# Minibinder variants against a Croceicoccus CHRD domain-containing protein

Target, a CHRD domain-containing protein from Croceicoccus: MPAKADGHSQMLMTGLLGANEVPEGDPDGRGQFMGWVKDGQLCYRLMVNKIDAATMAHIHTAPAGANGPVAVPLEAPATGKAEGCADVDADLLAAMLASPADYYVNVHNAEYPGGAVRGQLMMHGM

Starting binder: SLEEEIVKLLHQIFEVNERLSDKDFKTFKKLVLRLFKAKTAKEKRKIVKKMKKILKRGKAAQAARIAAQ

In silico complex, binder last:
Amino acid sequence: MPAKADGHSQMLMTGLLGANEVPEGDPDGRGQFMGWVKDGQLCYRLMVNKIDAATMAHIHTAPAGANGPVAVPLEAPATGKAEGCADVDADLLAAMLASPADYYVNVHNAEYPGGAVRGQLMMHGM
Amino acid sequence: SLEEEIVKLLHQIFEVNERLSDKDFKTFKKLVLRLFKAKTAKEKRKIVKKMKKILKRGKAAQAARIAAQ
């Protein structure tokens, strides 16, 4: 019997809002990201609501208030939700877990090609 | 355990997230921040109690939407 049946001993989470984008994204938009490590991959659930259809999603490297390069491509939540696992270099994964506030999730759409909604990562550990 | 309960609860709220009011969504975002900063099981249990109220409202909203279809 597994002691952690859902496999989430460390979780990365953020709530995404348009006000967190630079420049500001969709003022009505919102999203939620959950990530966890499984077999060396970053597995995740990402949802968005109240934005036009998503075209891209990423984890980027930058602190709040700044923009930075793509660190991890994610499946775009084009229907409102995306789930999957991304291959992530072990060093990058360790860095995100050690300093999650230096990374953010965002979702793009046609209206907001630079980003509709964004949130900085936080880690919950057991 | 409390941590297993927390993980299950977070997944449950994720399932109903689109049905949360804007107020509950923003409250949930604040509660996650507080949960990640909490140092004691007592603090975590207080936050979990508030999150369960959000989950209950989200489930009720989801059930009402299904019934109206």
């Amino acid at each position: 019997m597994p002691a952690k049946a859902d496999g989430h001993s460390q979780m990365l989470m953020t709530g995404l809002l348009g006000a967190n984008e630079v420049p500001e994204g969709d003022p009505d938009g919102r999203g939620q990201f959950m990530g966890w490590v499984k077999d060396g991959q970053l597995c995740y659930r990402l949802m968005v609501n109240k934005i036009d259809a998503a075209t891209m999603a990423h984890i980027h490297t930058a602190p709040a208030g700044a923009n930075g390069p793509v660190a991890v491509p994610l499946e775009a939540p084009a229907t409102g939700k995306a789930e999957g696992c991304a291959d992530v270099d072990a060093d990058l994964l360790a860095a995100m877990l050690a300093s999650p506030a230096d990374y953010y999730v965002n979702v793009h759409n046609a209206e907001y090609p630079g980003g509709a909604v964004r949130g900085q990562l936080m880690m919950h550990g057991m | 355990s409390l941590e297993e309960e927390i993980v299950k609860l977070l997944h449950q709220i994720f399932e109903v997230n689109e049905r949360l009011s804007d107020k509950d969504f923003k409250t949930f975002k604040k509660l996650v921040l507080r949960l990640f900063k909490a140092k004691t099981a007592k603090e975590k249990r207080k936050i979990v109690k508030k999150m369960k109220k959000i989950l209950k409202r989200g489930k009720a909203a989801q059930a009402a939407r299904i019934a109206a279809q």

All structures and binding changes were computational predictions rather than laboratory measurements.

## Helix 1 and the adjoining loop

Changing binder phenylalanine 14 to asparagine and glutamate 18 to tyrosine caused a large predicted loss in binding. Phe14 had lain across target Gln32, Met34, Arg45, Leu46, Met47 and Lys81, while Glu18 made a backbone hydrogen bond with target Asn49. The variant could not be placed reliably, perhaps because a small amide cannot cover so broad a surface.

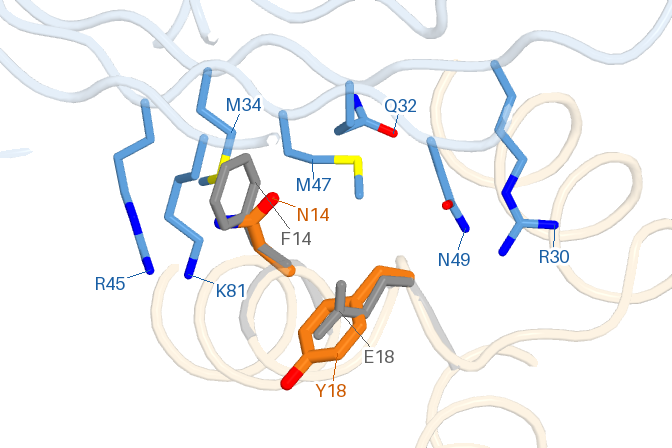
Phenylalanine 14 to asparagine and glutamate 18 to tyrosine, overlaid on the parent pose near target Met34, Met47 and Asn49, with old side chains gray, new ones orange and target residues blue. Throughout, dashed lines are the polar contacts of just the one model drawn; the text goes by what most predictions agree on, which may be fewer bonds.

In the binder loop, leucine 20 to valine with serine 21 to threonine also gave a large predicted loss. Leu20 had formed a backbone hydrogen bond with target Arg30, which Ser21 only grazed. No dependable pose emerged; adjacent β-branched residues may have strained the loop.

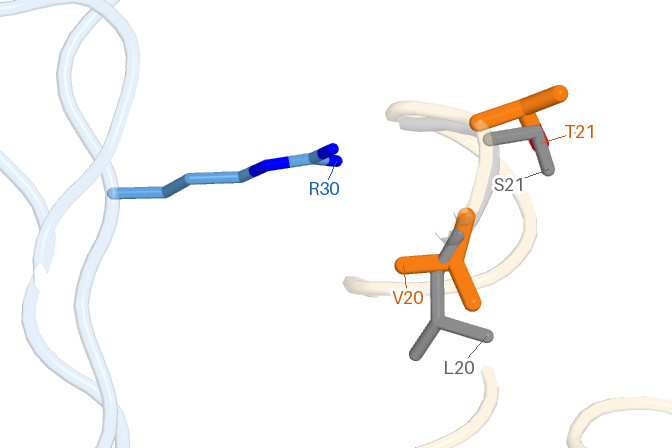
Leucine 20 to valine and serine 21 to threonine, beside target Arg30.

Leucine 10 to phenylalanine with glutamate 15 to aspartate produced a predicted gain, and this variant became the parent sequence. Phe10 kept leucine's contacts with target Met11 and Met13 and added Met34, consistent with the good fit of aromatic rings against methionine. Asp15 retained the salt bridge to target Arg45 and lost the one to Lys81, but no longer sat near the like-charged target Glu83. Either edit could have been responsible.

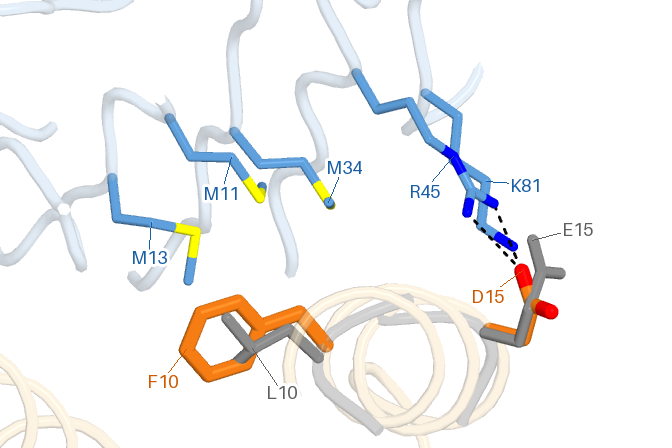
Leucine 10 to phenylalanine and glutamate 15 to aspartate, with target Met11, Met13, Met34, Arg45 and Lys81.

## The contact faces of helices 1 and 2

A large predicted loss followed glutamate 18 to leucine with phenylalanine 25 to tryptophan. In the parent, Glu18 made little contact, whereas Phe25 rested on target Arg30 and Gly31. The larger indole may not have fitted there, although the variant's placement was too uncertain to tell.

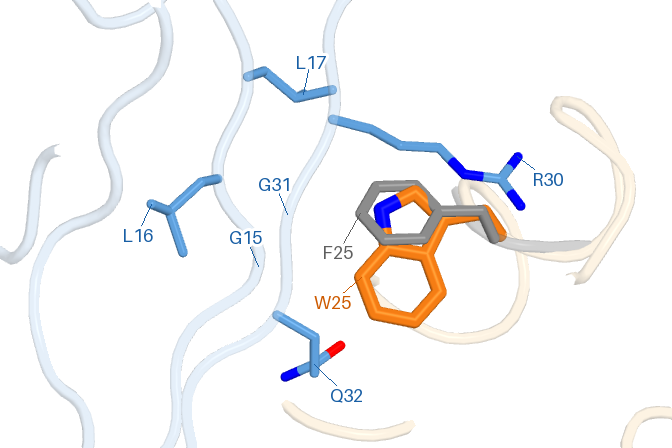
Phenylalanine 25 to tryptophan, overlaid on the parent pose near target Leu17, Arg30 and Gly31.

Valine 7 to tyrosine with phenylalanine 10 to isoleucine likewise brought a large predicted loss. Val7 had touched target His8 and Met11, next to the methionines under Phe10. Crowding at position 7 or removal of the ring at 10 could explain the lack of a well-defined complex.

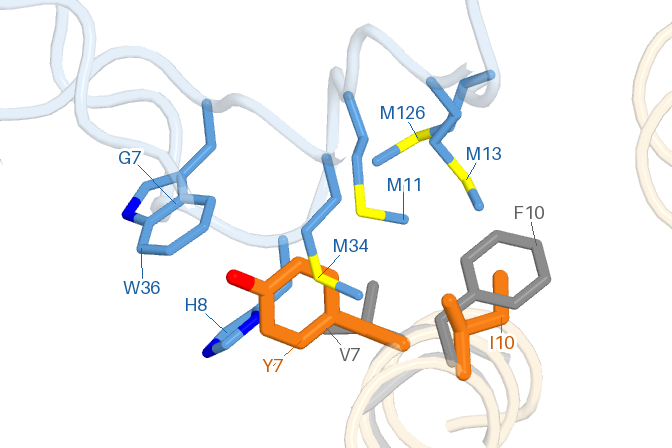
Valine 7 to tyrosine and phenylalanine 10 to isoleucine, near target His8, Met11, Met13 and Met34.

For serine 21 to glutamate with phenylalanine 25 to lysine, the predicted loss was again large, and the pose was unresolved. Lysine replaced the ring lying against target Arg30 and Gly31, plausibly sacrificing packing while bringing two positive charges together.

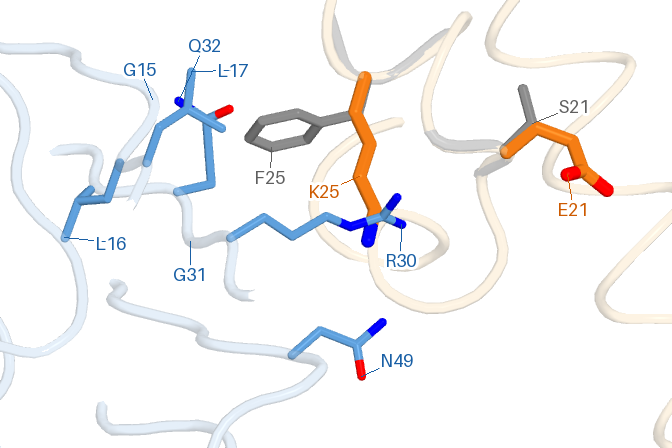
Serine 21 to glutamate and phenylalanine 25 to lysine, overlaid on the parent pose near target Arg30, Gly31 and Asn49.

Asparagine 17 to leucine and leucine 33 to alanine together yielded a predicted gain, and both were carried forward. Binder Leu17 preserved the backbone hydrogen bond with target Arg30 and the contact with Met47, and also reached Gln32. Ala33 gave up most of leucine's contact with target Met122. Better nonpolar packing at 17 may have outweighed this, but the edits were not separated.

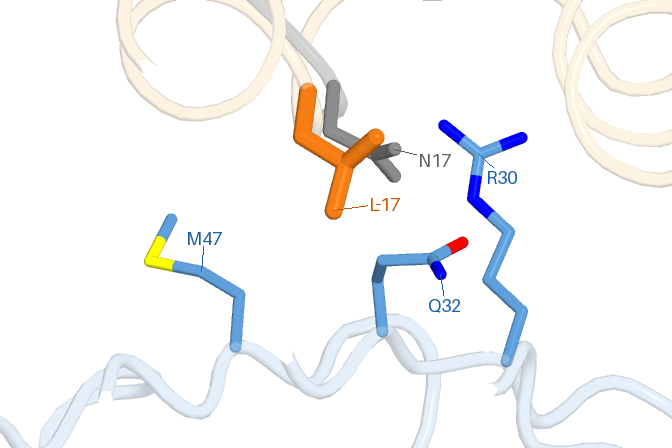
Asparagine 17 to leucine, with target Arg30, Gln32 and Met47.

Lysine 8 to glutamine with phenylalanine 36 to leucine led to a predicted loss. Neither residue at binder position 8 engaged the target consistently. Leu36 still met target Met122, Met123 and His124 but, unlike phenylalanine, fell short of Met13, and binder Phe10 shifted its contact from target Met34 to His124. Poorer coverage of the methionines was a likely cause.

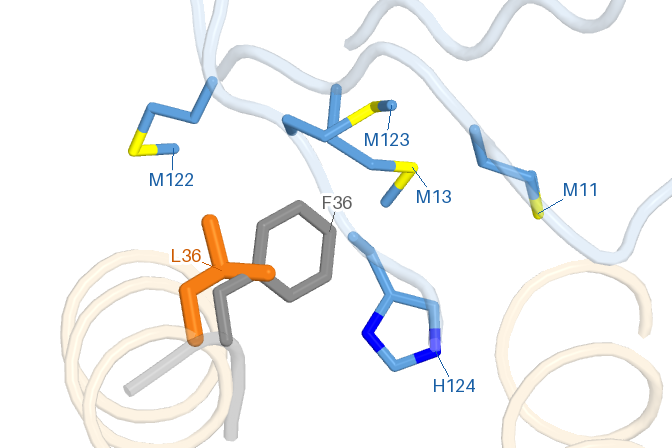
Phenylalanine 36 to leucine, near target Met13, Met122, Met123 and His124.

Histidine 11 to serine was enough on its own for a large predicted loss. His11 had hydrogen-bonded to target His8 and Arg45 while leaning against Met34 and Trp36. Serine was presumably too short to fill both roles, and no reliable binding mode remained.

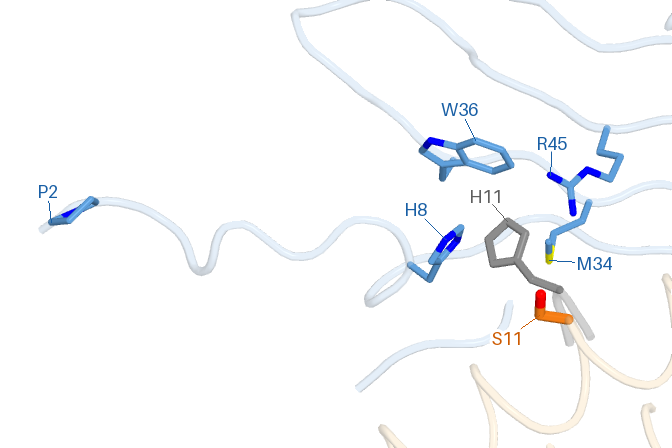
Histidine 11 to serine, with target His8, Met34, Trp36 and Arg45.

## Around target Arg30 and His124

The single edit serine 21 to tryptophan resulted in a predicted loss. In this parent, Ser21 made a backbone hydrogen bond with target Arg30, whereas Trp21 scarcely reached that residue. The bulky ring apparently disturbed the loop without adding useful packing.

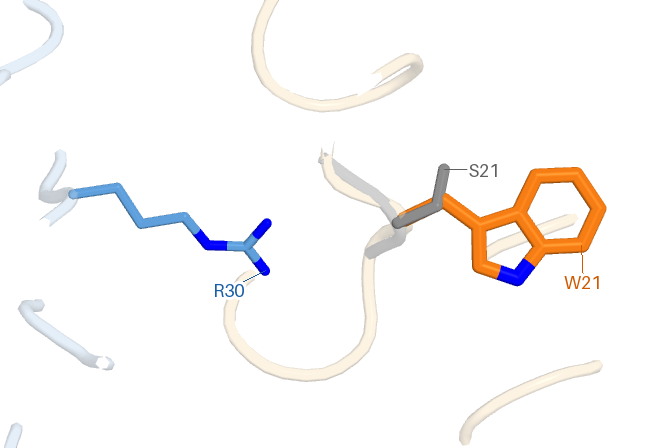
Serine 21 to tryptophan, beside target Arg30.

Combining glutamate 18 to tyrosine with phenylalanine 36 to asparagine gave a large predicted loss. Tyr18 lay against target Met47 and Asn49 but lacked the backbone hydrogen bond to the latter. Asn36 hydrogen-bonded to target His124 while abandoning Met13, Met122 and Met123, probably a poor exchange on so nonpolar a patch.

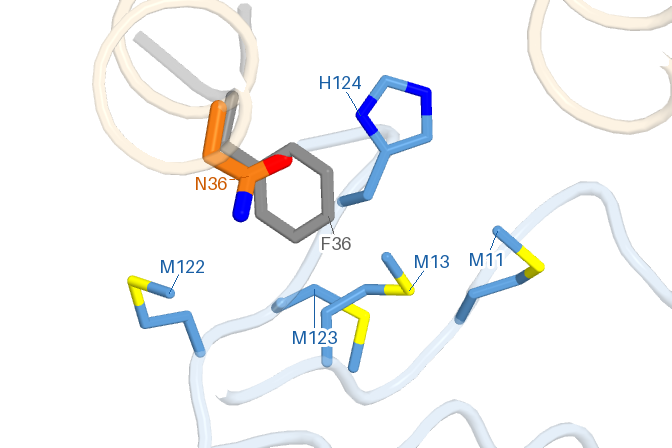
Phenylalanine 36 to asparagine, near target Met13, Met122, Met123 and His124.

Phenylalanine 25 to glutamate with phenylalanine 36 to leucine also incurred a large predicted loss. Helix 2 lost the rings that had covered target Gly31 and Met13, and the binder found no convincing position. Any attraction between glutamate and target Arg30 was seemingly insufficient to compensate.

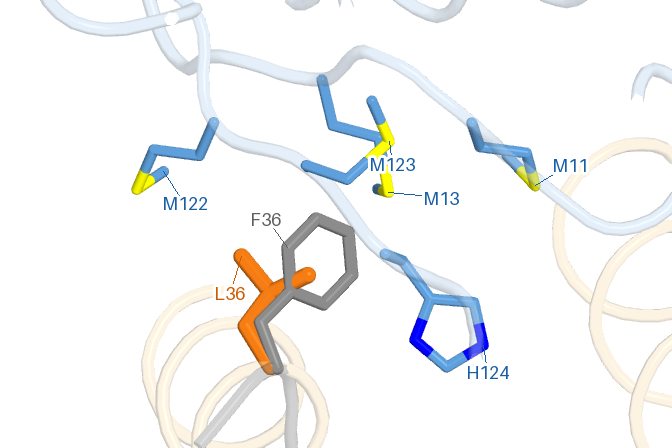
Phenylalanine 36 to leucine, with target Met11, Met13 and Met122 to His124.

Leucine 20 to valine, made alone, delivered a predicted gain and entered the parent sequence. Its backbone hydrogen bond with target Arg30 persisted, so the benefit may have been indirect. Binder Glu18 gained a backbone hydrogen bond with that arginine, Phe14 reached target Leu46, and Phe25 reached target Leu17, although other contacts lapsed, including that of Phe10 with target Met34. The earlier loss with Val20 thus probably involved Thr21, though the parent had also changed.

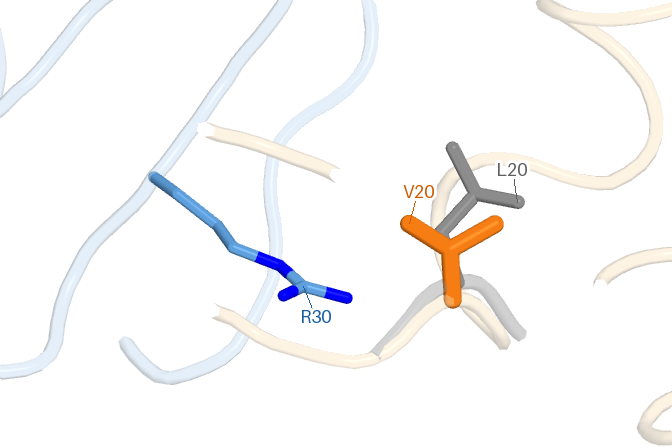
Leucine 20 to valine, beside target Arg30.

## Helical positions over the target strands

With aspartate 15 to tyrosine, there was a large predicted loss. The edit removed the carboxylate paired with target Arg45 and left the complex poorly defined, suggesting that this site favored a negative charge, a compact side chain, or both.

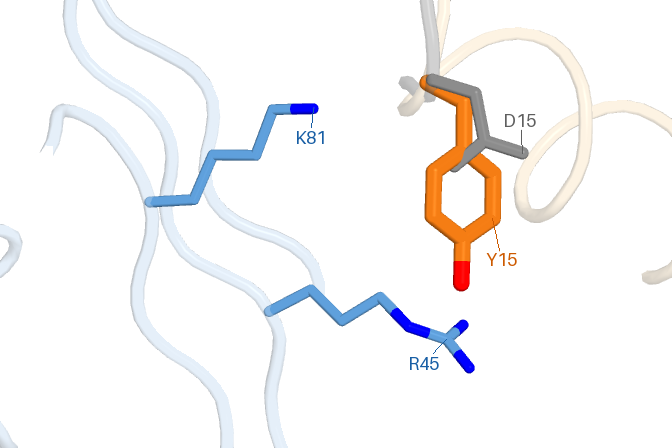
Aspartate 15 to tyrosine, near target Arg45 and Lys81.

Phenylalanine 14 to isoleucine with phenylalanine 25 to tryptophan produced another large predicted loss, without a trustworthy pose. Phe14 had spanned target Gln32, Met34 and Arg45 to Met47, and Phe25 had covered target Leu17, Arg30 and Gly31. Both replacements were hydrophobic, so shape probably mattered at one or both sites.

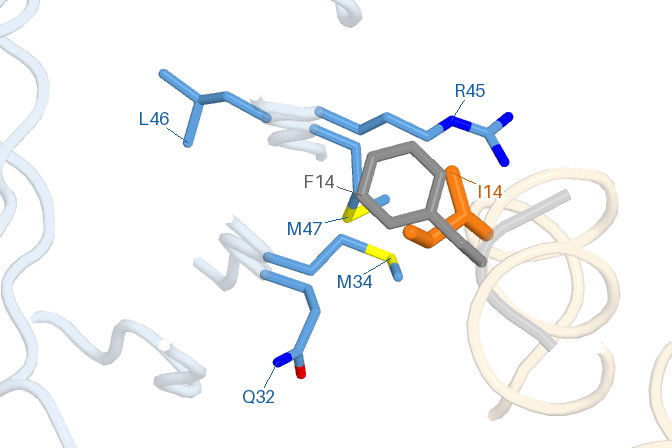
Phenylalanine 14 to isoleucine, overlaid on the parent pose near target Gln32, Met34, Arg45 and Met47.

Lysine 29 to leucine with lysine 44 to threonine left predicted binding essentially unchanged, and neither edit was kept. Leu29 contacted target Gly15 and Leu17 just as lysine had, implying that the aliphatic chain counted for more than the charge. Lys44, in binder helix 3, had only brushed target His124, and threonine made no lasting contact.

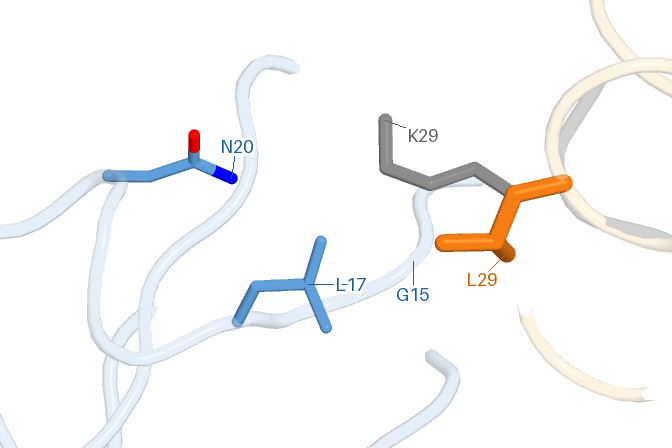
Lysine 29 to leucine, near target Gly15, Leu17 and Asn20.

A predicted gain came from lysine 26 to leucine with phenylalanine 28 to histidine, and both were retained. Lys26 had made no persistent contact, but Leu26 settled against target Leu17. Binder position 28 stayed marginal near target Gln32, while Phe10 regained target Met34. The new leucine pairing offered a plausible explanation, although neither edit was tested alone.

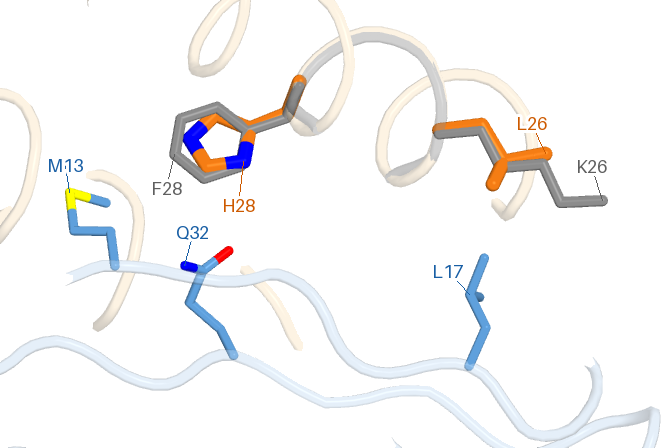
Lysine 26 to leucine and phenylalanine 28 to histidine, with target Met13, Leu17 and Gln32.

## The interface as a whole

That variant ranked best overall, with a large predicted gain over the start. It carried Phe10, Asp15, Leu17, Val20, Leu26, His28 and Ala33.

Final binder: SLEEEIVKLFHQIFDVLERVSDKDFLTHKKLVARLFKAKTAKEKRKIVKKMKKILKRGKAAQAARIAAQ

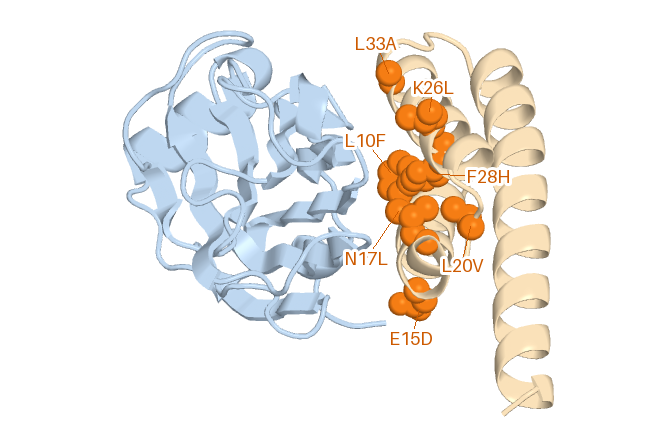
The final complex, with the target pale blue, the binder pale orange and side chains differing from the start as orange spheres.

The predictions favored a binder that covers the target's methionine-rich strands with rings: phenylalanines at binder positions 10, 14 and 36, and another at 25 over target Arg30 and Gly31. They also favored His11, which combined packing with hydrogen bonding, and an acidic residue at 15 facing target Arg45. Leucines at binder positions 17 and 26 accompanied gains, and position 29 accepted lysine or leucine. The preferred loop had Val20 and Ser21 making backbone hydrogen bonds with target Arg30, next to the unedited binder Asp22, which paired with target Arg30 and Lys50.

The predictions disfavored serine at 11, tyrosine at 15 and tryptophan at 21. Every variant replacing one of the interface phenylalanines at 10, 14, 25 or 36 also lost ground, even with another hydrophobic residue, although each carried a second edit.